Q: What surface of the target, a DUF6301 family protein from Nocardia, does this 64-residue minibinder cover?

Target: MRHSRDRKSPTAMHADIESSVRIARLASEFDWTWKLDDLGPFCAAAGWEFVREDNGAPWIRTRLAVNRPVGYIAKLGQRVDYLAIYVTDIADYQAPIELARPALVDHFADLGKQLTNTLGAPARSEPGDNATLRWDLPKTVVLLTASNWGIELDLTRPGYQAEQDEFLLQGDD

Starting binder: KLTKEEIKAKAREVAKEFGVKHNVKLNEYEKDGKDYASLIIYKDGDIVHIEVDEDGDVTIEVER

Predicted complex (target, then binder):
């Protein structure tokens, strides 16, 4: 039945590896204060747009070559906790996960290799269906996380990450 | 009404029921004068969104 090159055929699921590496390097060198005022200069350096509208929460237009070129900003008041950047296409959540998962596994491996070359060895890794790599840098924590639908690159305030680490410490209960 | 600390503690108990020790995102916020906590948990390939309000009510949504 199946004699085509399906396993070798290009898929619709795209990853922007080059931009991901560039932004990770930029983030590793940026002089973060983790206030909202960081985001204008950071986005300008990235070639991205920091969108601040009177009637909505601020967000980022990233220009990555993906179907959702946006960045989410998690904040409390003026303190930025993390930026979440989509670095692959985001699959239709109503579609079978088998359509996107093989490509996402391959993209995660490639992104992980390239980011390791750029940032050094990850401080933590978690394999599995939500595979995660984590780099603890002096002024930012970089996280690469896969799901059934896509891969995100998070740029995270170290204090926030420390709070999350302590939130679920083993033996608290 | 629960305090901010009690809302956070309830969010932690819910997260522990999912068995996740790492890779969570907790945010506390205020909307319309009421306190909330939200969680994002990555489990089994899913992204699970949880909200706990000041009445102790828990909303869970899985993106699948």
């Amino acid at each position: 039945m199946r004699h085509s090159r399906d396993r070798k055929s290009p898929t619709a699921m795209h990853a922007d590896i080059e931009s991901s590496v560039r932004i990770a390097r930029l983030a590793s060198e940026f002089d973060w204060t983790w206030k909202l005022d960081d985001l204008g200069p950071f986005c300008a350096a990235a070639g991205w747009e920091f969108v601040r509208e009177d009637n909505g929460a601020p967000w980022i237009r990233t220009r990555l070559a993906v179907n959702r070129p946006v960045g989410y900003i998690a904040k409390l008041g003026q303190r930025v906790d993390y930026l979440a950047i989509y670095v692959t296409d985001i699959a239709d959540y109503q579609a079978p996960i088998e359509l996107a998962r093989p490509a996402l596994v391959d993209h995660f491996a490639d992104l992980g290799k390239q980011l390791t070359n750029t940032l050094g060895a990850p401080a933590r890794s978690e394999p599995g269906d939500n595979a995660t790599l984590r780099w603890d840098l002096p002024k930012t924590v970089v996280l690469l996380t896969a799901s059934n639908w896509g891969i995100e690159l998070d740029l995270t305030r170290p204090g926030y990450q420390a709070e999350q680490d302590e939130f679920l410490l083993q033996g608290d209960d | 009404k629960l305090t901010k600390e009690e809302i956070k503690a309830k969010a932690r108990e819910v997260a522990k029921e999912f068995g996740v020790k790492h890779n969570v995102k907790l945010n506390e916020y205020e909307k319309d004068g009421k306190d909330y906590a939200s969680l994002i948990i990555y489990k089994d390939g899913d992204i699970v969104h949880i909200e706990v309000d000041e009445d102790g009510d828990v909303t869970i949504e899985v993106e699948r």

A: It covers a stretch of the target's strands, the loops bearing Asn130 and Asn148, and a helix carrying Tyr160, Gln164 and Phe167. All structures and binding effects here are computational predictions, with no experimental measurements behind them. Each round compares a binder mutation with the parent, the best design so far.

Q: Does I47L leave the target bound more firmly than the parent does?

A: No, less firmly, the prediction says. Ile47, on the binder's third strand, rests against target Ser147, whereas leucine only grazes it. Moving the side chain's branch point probably loosens the fit.

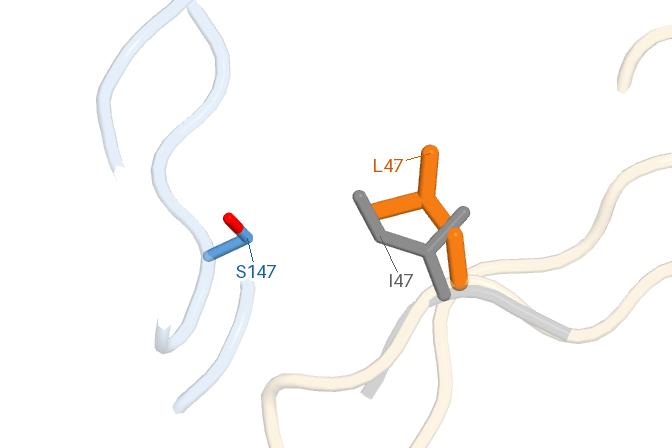
I47L beside target Ser147, with the old side chain gray, the new one orange and target residues blue. Throughout, dashed lines are the polar contacts of just the one model drawn; the text goes by what most predictions agree on, which may be fewer bonds.

Q: Would you expect D44N to destabilise the complex?

A: Yes, predicted stability falls sharply. The backbone of binder loop residue Asp44 hydrogen-bonds to target Asn130. Asparagine could do likewise, yet the variant has no reliable binding position, which the contacts don't explain.

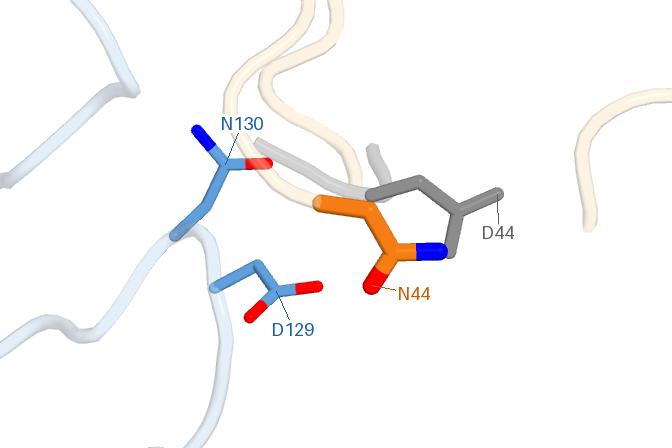
D44N overlaid on the parent's pose, near target Asp129 and Asn130.

Q: Which way does L26F shift affinity?

A: Steeply downward, as modelled. Leu26, on the binder's first strand, lies against target Phe167 while its backbone hydrogen-bonds to Tyr160 and Gln164. The variant cannot be placed with confidence; perhaps a rigid ring doesn't fit here.

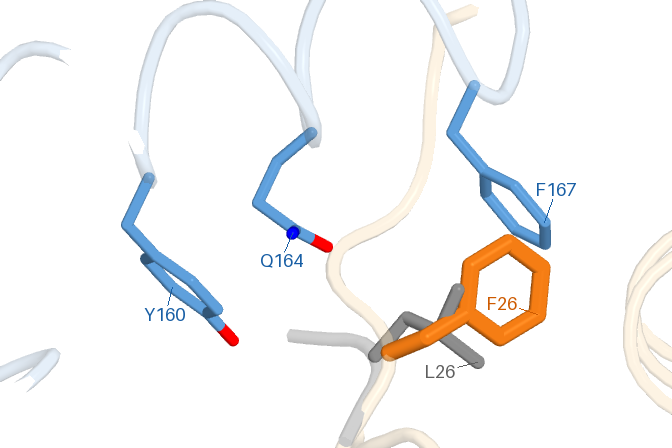
L26F overlaid on the parent's pose, near target Tyr160, Gln164 and Phe167.

Q: Is the target held more firmly with G45T?

A: No, predicted binding is far weaker. Binder Gly45 sits in a loop whose backbone hydrogen-bonds to target Asn130 and Asn148. Threonine yields no dependable pose, possibly because it cannot adopt the backbone angles open to glycine.

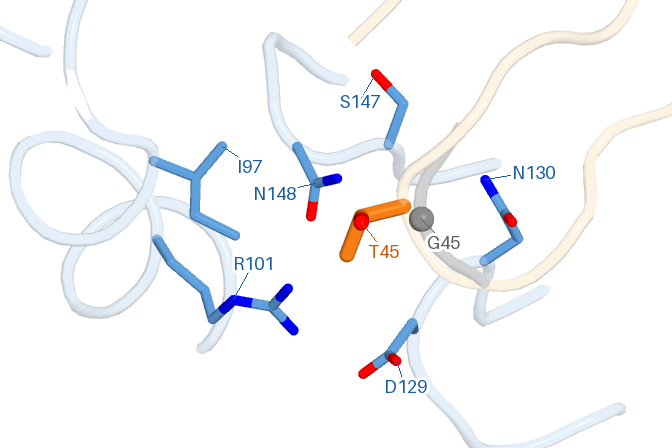
G45T overlaid on the parent's pose, near target Asp129, Asn130 and Asn148.

Q: Would L26R destabilise the complex?

A: Yes, severely in the prediction. Arginine keeps leucine's contacts with target Tyr160, Gln164 and Phe167, though binder Asn23 loses its hydrogen bond to target Thr132. New contacts elsewhere don't compensate. Charge may suit this nonpolar spot poorly.

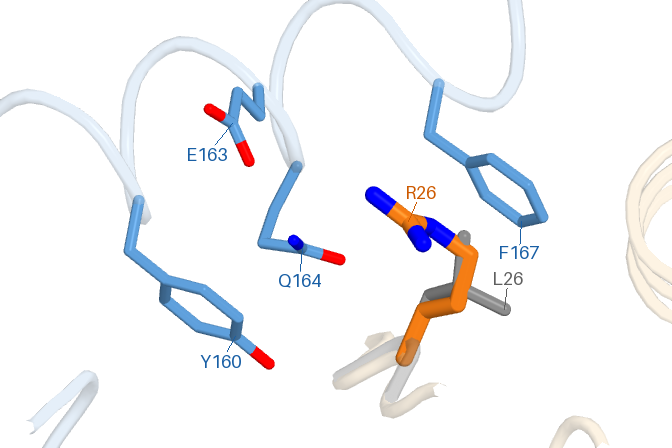
L26R with target Tyr160, Gln164 and Phe167.

Q: Predict the direction in which D46S moves affinity.

A: Downward; affinity likely drops. Asp46, on the binder's third strand, hydrogen-bonds through its backbone to target Asn130, while serine merely brushes Asn130 and Asn148. Aspartate may help position the backbone.

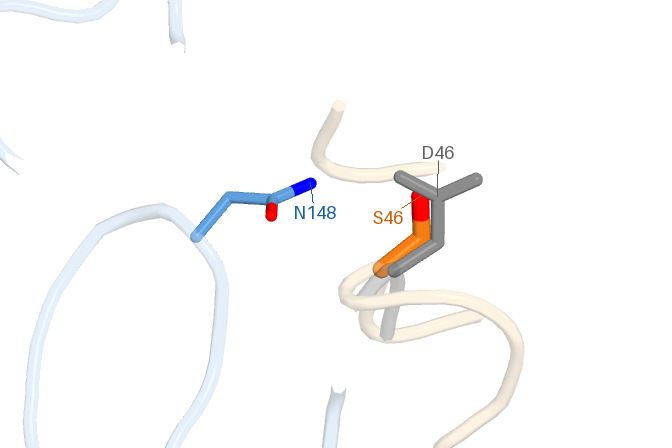
D46S beside target Asn148.

Q: I'm curious whether N27Q binds the target more firmly.

A: Yes, it is predicted to. Asn27, on the binder's first strand, only skims target Ala74, Asp81, Tyr82 and Tyr160. Glutamine hydrogen-bonds to Asp81, presumably because its extra carbon lets the amide reach the carboxylate. This becomes the parent.

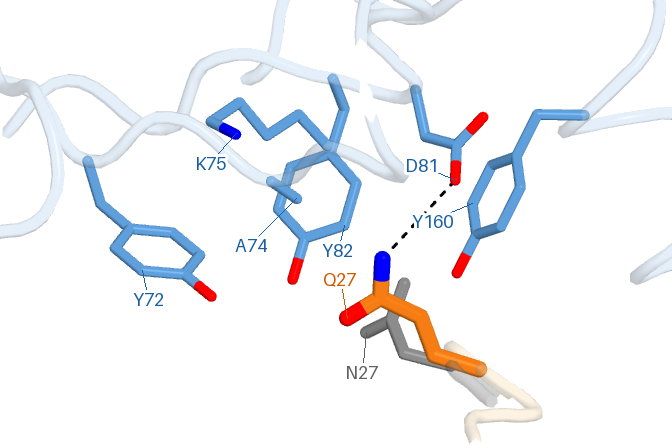
N27Q among target Ala74, Asp81, Tyr82 and Tyr160.

Q: Do you expect R12N to destabilise the complex?

A: Yes, the computed loss is large. Arg12, on the binder's first helix, lies against target Phe167 and Gln170, hydrogen-bonding to Gln170 and the Phe167 backbone. Asparagine, probably too short for this, leaves the pose uncertain.

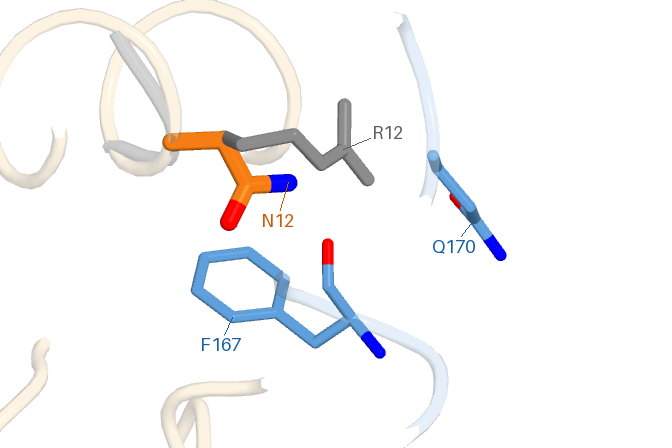
R12N overlaid on the parent's pose, near target Phe167 and Gln170.

Q: In which direction does R64W shift affinity?

A: Neither; predicted affinity is about unchanged. The binder's last residue trades contact with target Tyr93 for Tyr86, Ile90 and Trp149, while binder Lys16 loses its hydrogen bond to the target's Gln170 backbone. These changes may cancel, and Arg64 stays.

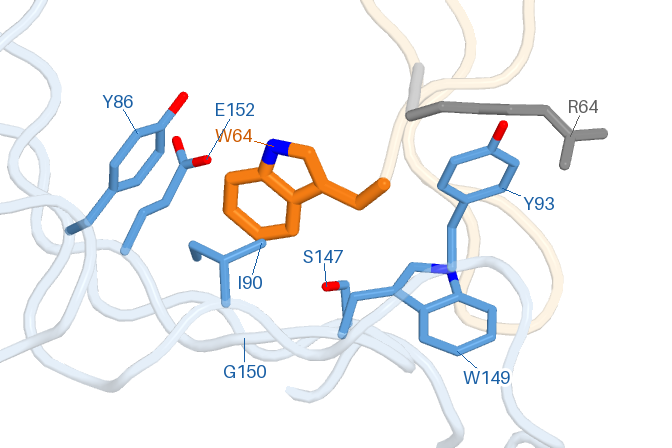
R64W among target Tyr86, Ile90, Tyr93 and Trp149.

Q: Does A11L give a firmer hold?

A: No, about as firm, as modelled. On the binder's first helix, alanine and leucine alike scarcely reach target Phe167. Binder Lys8 loses contact with Phe167, and Gln27 its bond to target Asp81, without evident cost. Ala11 stays.

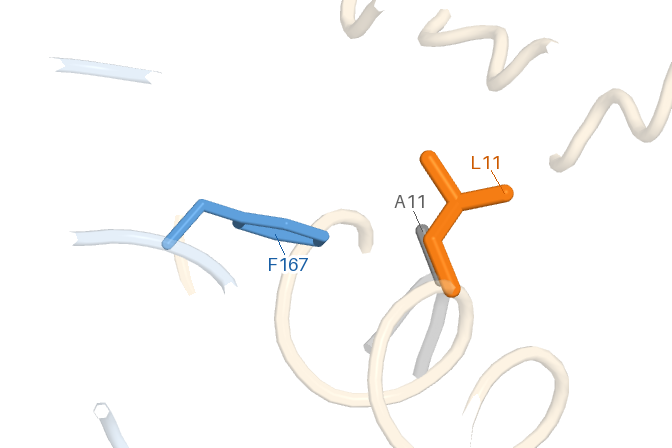
A11L beside target Phe167.

Q: Would G45Y make the complex less stable?

A: Yes, much less, the prediction says. Tyrosine keeps glycine's backbone bonds and adds contact with target Arg101, Asp129 and Asn148, so the contacts don't explain the drop. Together with threonine, it suggests that a side chain strains this loop.

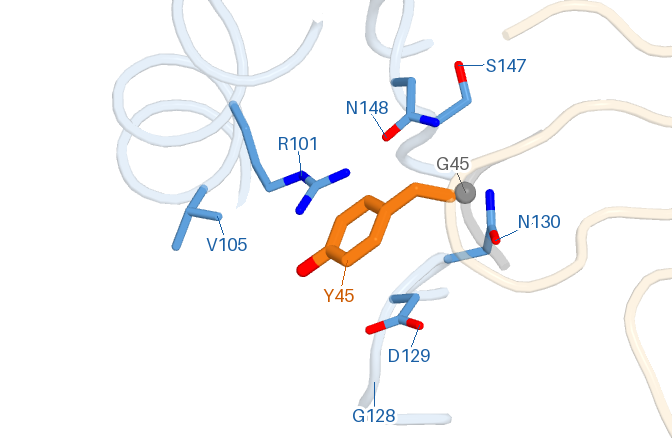
G45Y among target Arg101, Asp129, Asn130 and Asn148.

Q: Predict how Q27S shifts affinity.

A: It likely drops a long way. Serine loses the hydrogen bond to target Asp81, and binder Lys8 and Lys16 lose contacts too. Like asparagine, serine seems too short.

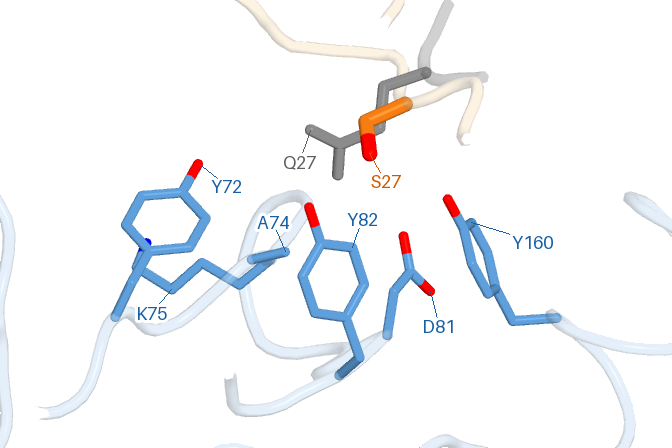
Q27S among target Ala74, Asp81, Tyr82 and Tyr160.

Q: Does R12I hold the target more firmly than the parent?

A: No, predicted binding weakens. Isoleucine still meets target Phe167 but lacks arginine's hydrogen bonds and its contact with Gln170; binder Leu39 also loses Phe167. It fares better than asparagine, suggesting that nonpolar contact does part of arginine's job.

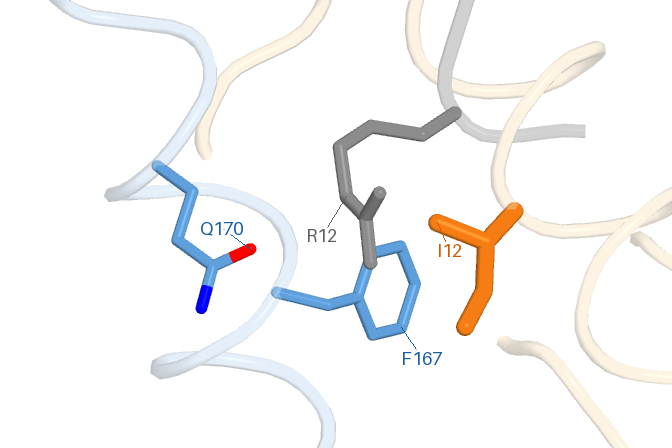
R12I with target Phe167 and Gln170.

Q: Would you expect Y42N to destabilise the complex?

A: Yes, greatly, as computed. Tyr42, on the binder's second strand, lies across target Asn130 and Thr145 and hydrogen-bonds to Glu152. Asparagine keeps only the Asn130 contact, apparently lacking the ring's breadth and the hydroxyl's reach.

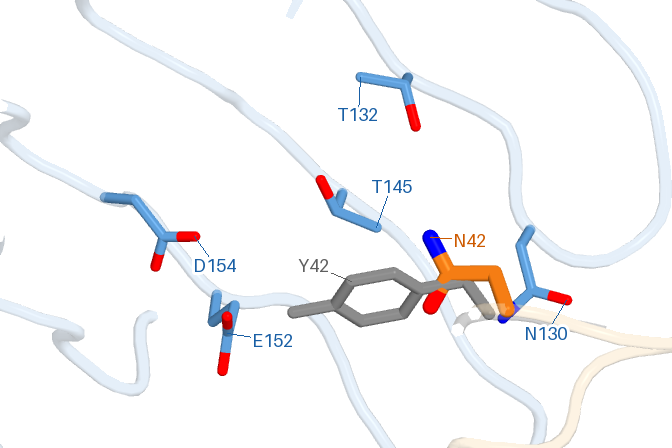
Y42N with target Asn130, Thr145 and Glu152.

Q: Which way does L26M move affinity?

A: Sharply downward in the prediction. Methionine is nonpolar and close to leucine in size, yet no trustworthy pose emerges. Leucine's branched shape may matter beside target Phe167.

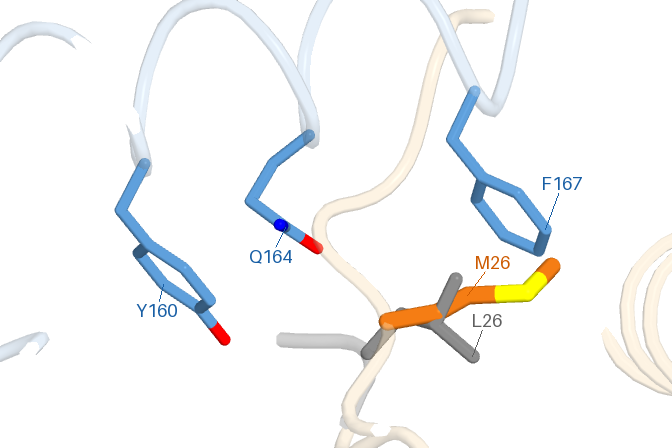
L26M overlaid on the parent's pose, near target Tyr160, Gln164 and Phe167.

Q: Is the target bound more firmly with L26A?

A: No, far less firmly, as modelled. Alanine removes most of the side chain that meets target Phe167, and placement is again uncertain. Larger, charged, flexible and smaller replacements all lose, which points to a close fit for leucine.

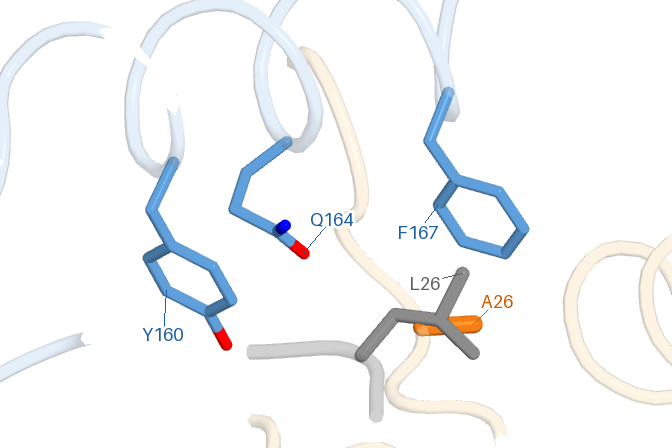
L26A overlaid on the parent's pose, near target Tyr160, Gln164 and Phe167.

Q: Would K16R destabilise the complex?

A: No, stability likely stays about the same. On the binder's first helix, lysine's hydrogen bond to the target's Gln170 backbone gives way to arginine's salt bridge with Asp172. It looks like an even trade, and Lys16 stays.

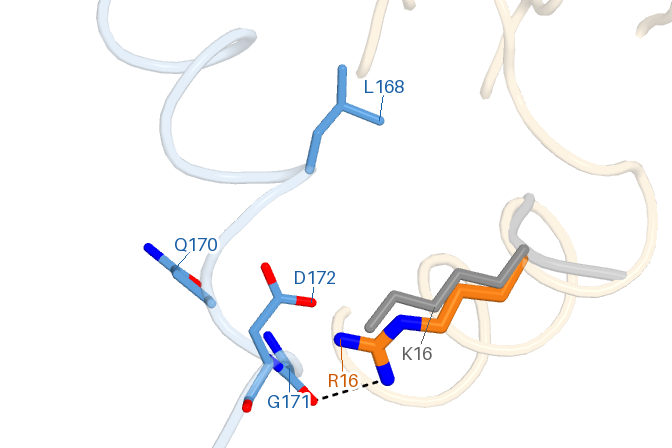
K16R with target Gln170 and Asp172.

Q: Predict the direction in which L39Y shifts affinity.

A: Downward, with a large predicted loss. On the binder's second strand, tyrosine touches target Phe167 as leucine does, but binder Gln27 switches its hydrogen bond from target Asp81 to Tyr72. The bulkier ring may disturb its neighbours.

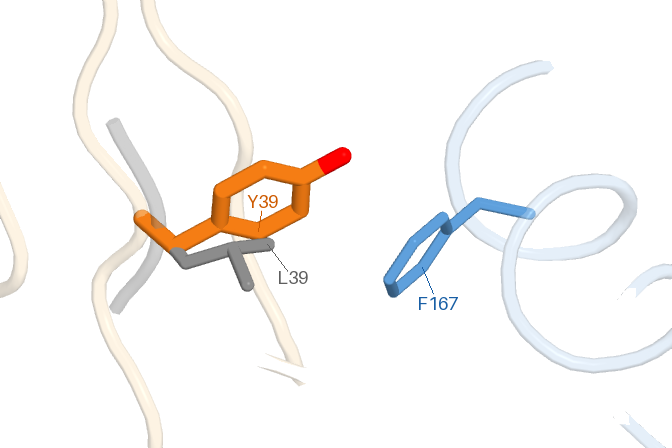
L39Y beside target Phe167.

Q: Does D35N leave the target bound more firmly?

A: Yes, predicted binding strengthens. Neither residue, on the binder's second strand, keeps steady contact with the target, and binder Lys16 loses its bond to the target's Gln170 backbone, so the contacts don't explain the gain. Removing negative charge might help near acidic target residues. The mutation is kept.

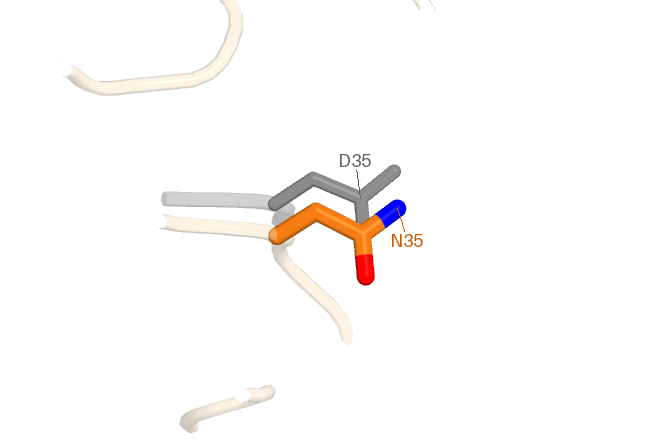
D35N, with no target residue close enough to be drawn.

Q: Which design comes out best?

A: N27Q/D35N, which is predicted to bind far better than the start and has a confidently modelled interface.

Final binder: KLTKEEIKAKAREVAKEFGVKHNVKLQEYEKDGKNYASLIIYKDGDIVHIEVDEDGDVTIEVER

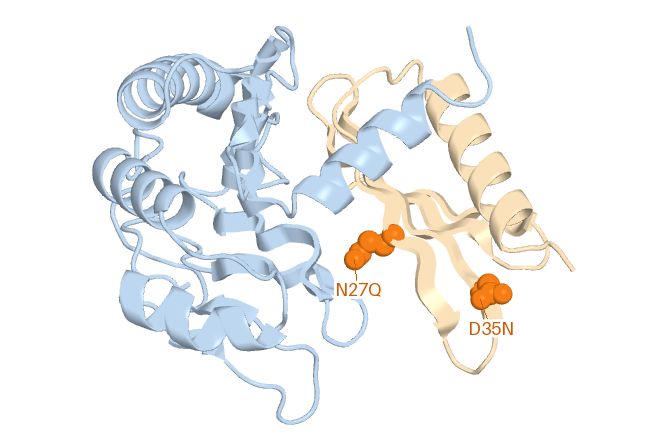
The whole final complex, target pale blue and binder pale orange, with the side chains that differ from the start as orange spheres.

Q: What does this target want from a binder?

A: The predictions favor surrounding target Phe167 with leucines at binder positions 26 and 39 and a long, hydrogen-bonding arginine at 12. Against the target's Asn130 and Asn148 loops, they favor glycine at 45 flanked by aspartates, with Tyr42 reaching target Glu152 and branched Ile47 against target Ser147. Position 27 does best with an amide long enough to reach target Asp81, and 35 with neutral asparagine rather than aspartate. Binder Lys25 also forms a salt bridge with target Asp154, though no round tests it.

Binder positions 11, 16 and 64 tolerate the replacements tried. The predictions argue against replacing Leu26, adding a side chain at 45, enlarging 39, or shortening 12, 27 or 42. Extra contacts alone are no sign of better predicted binding.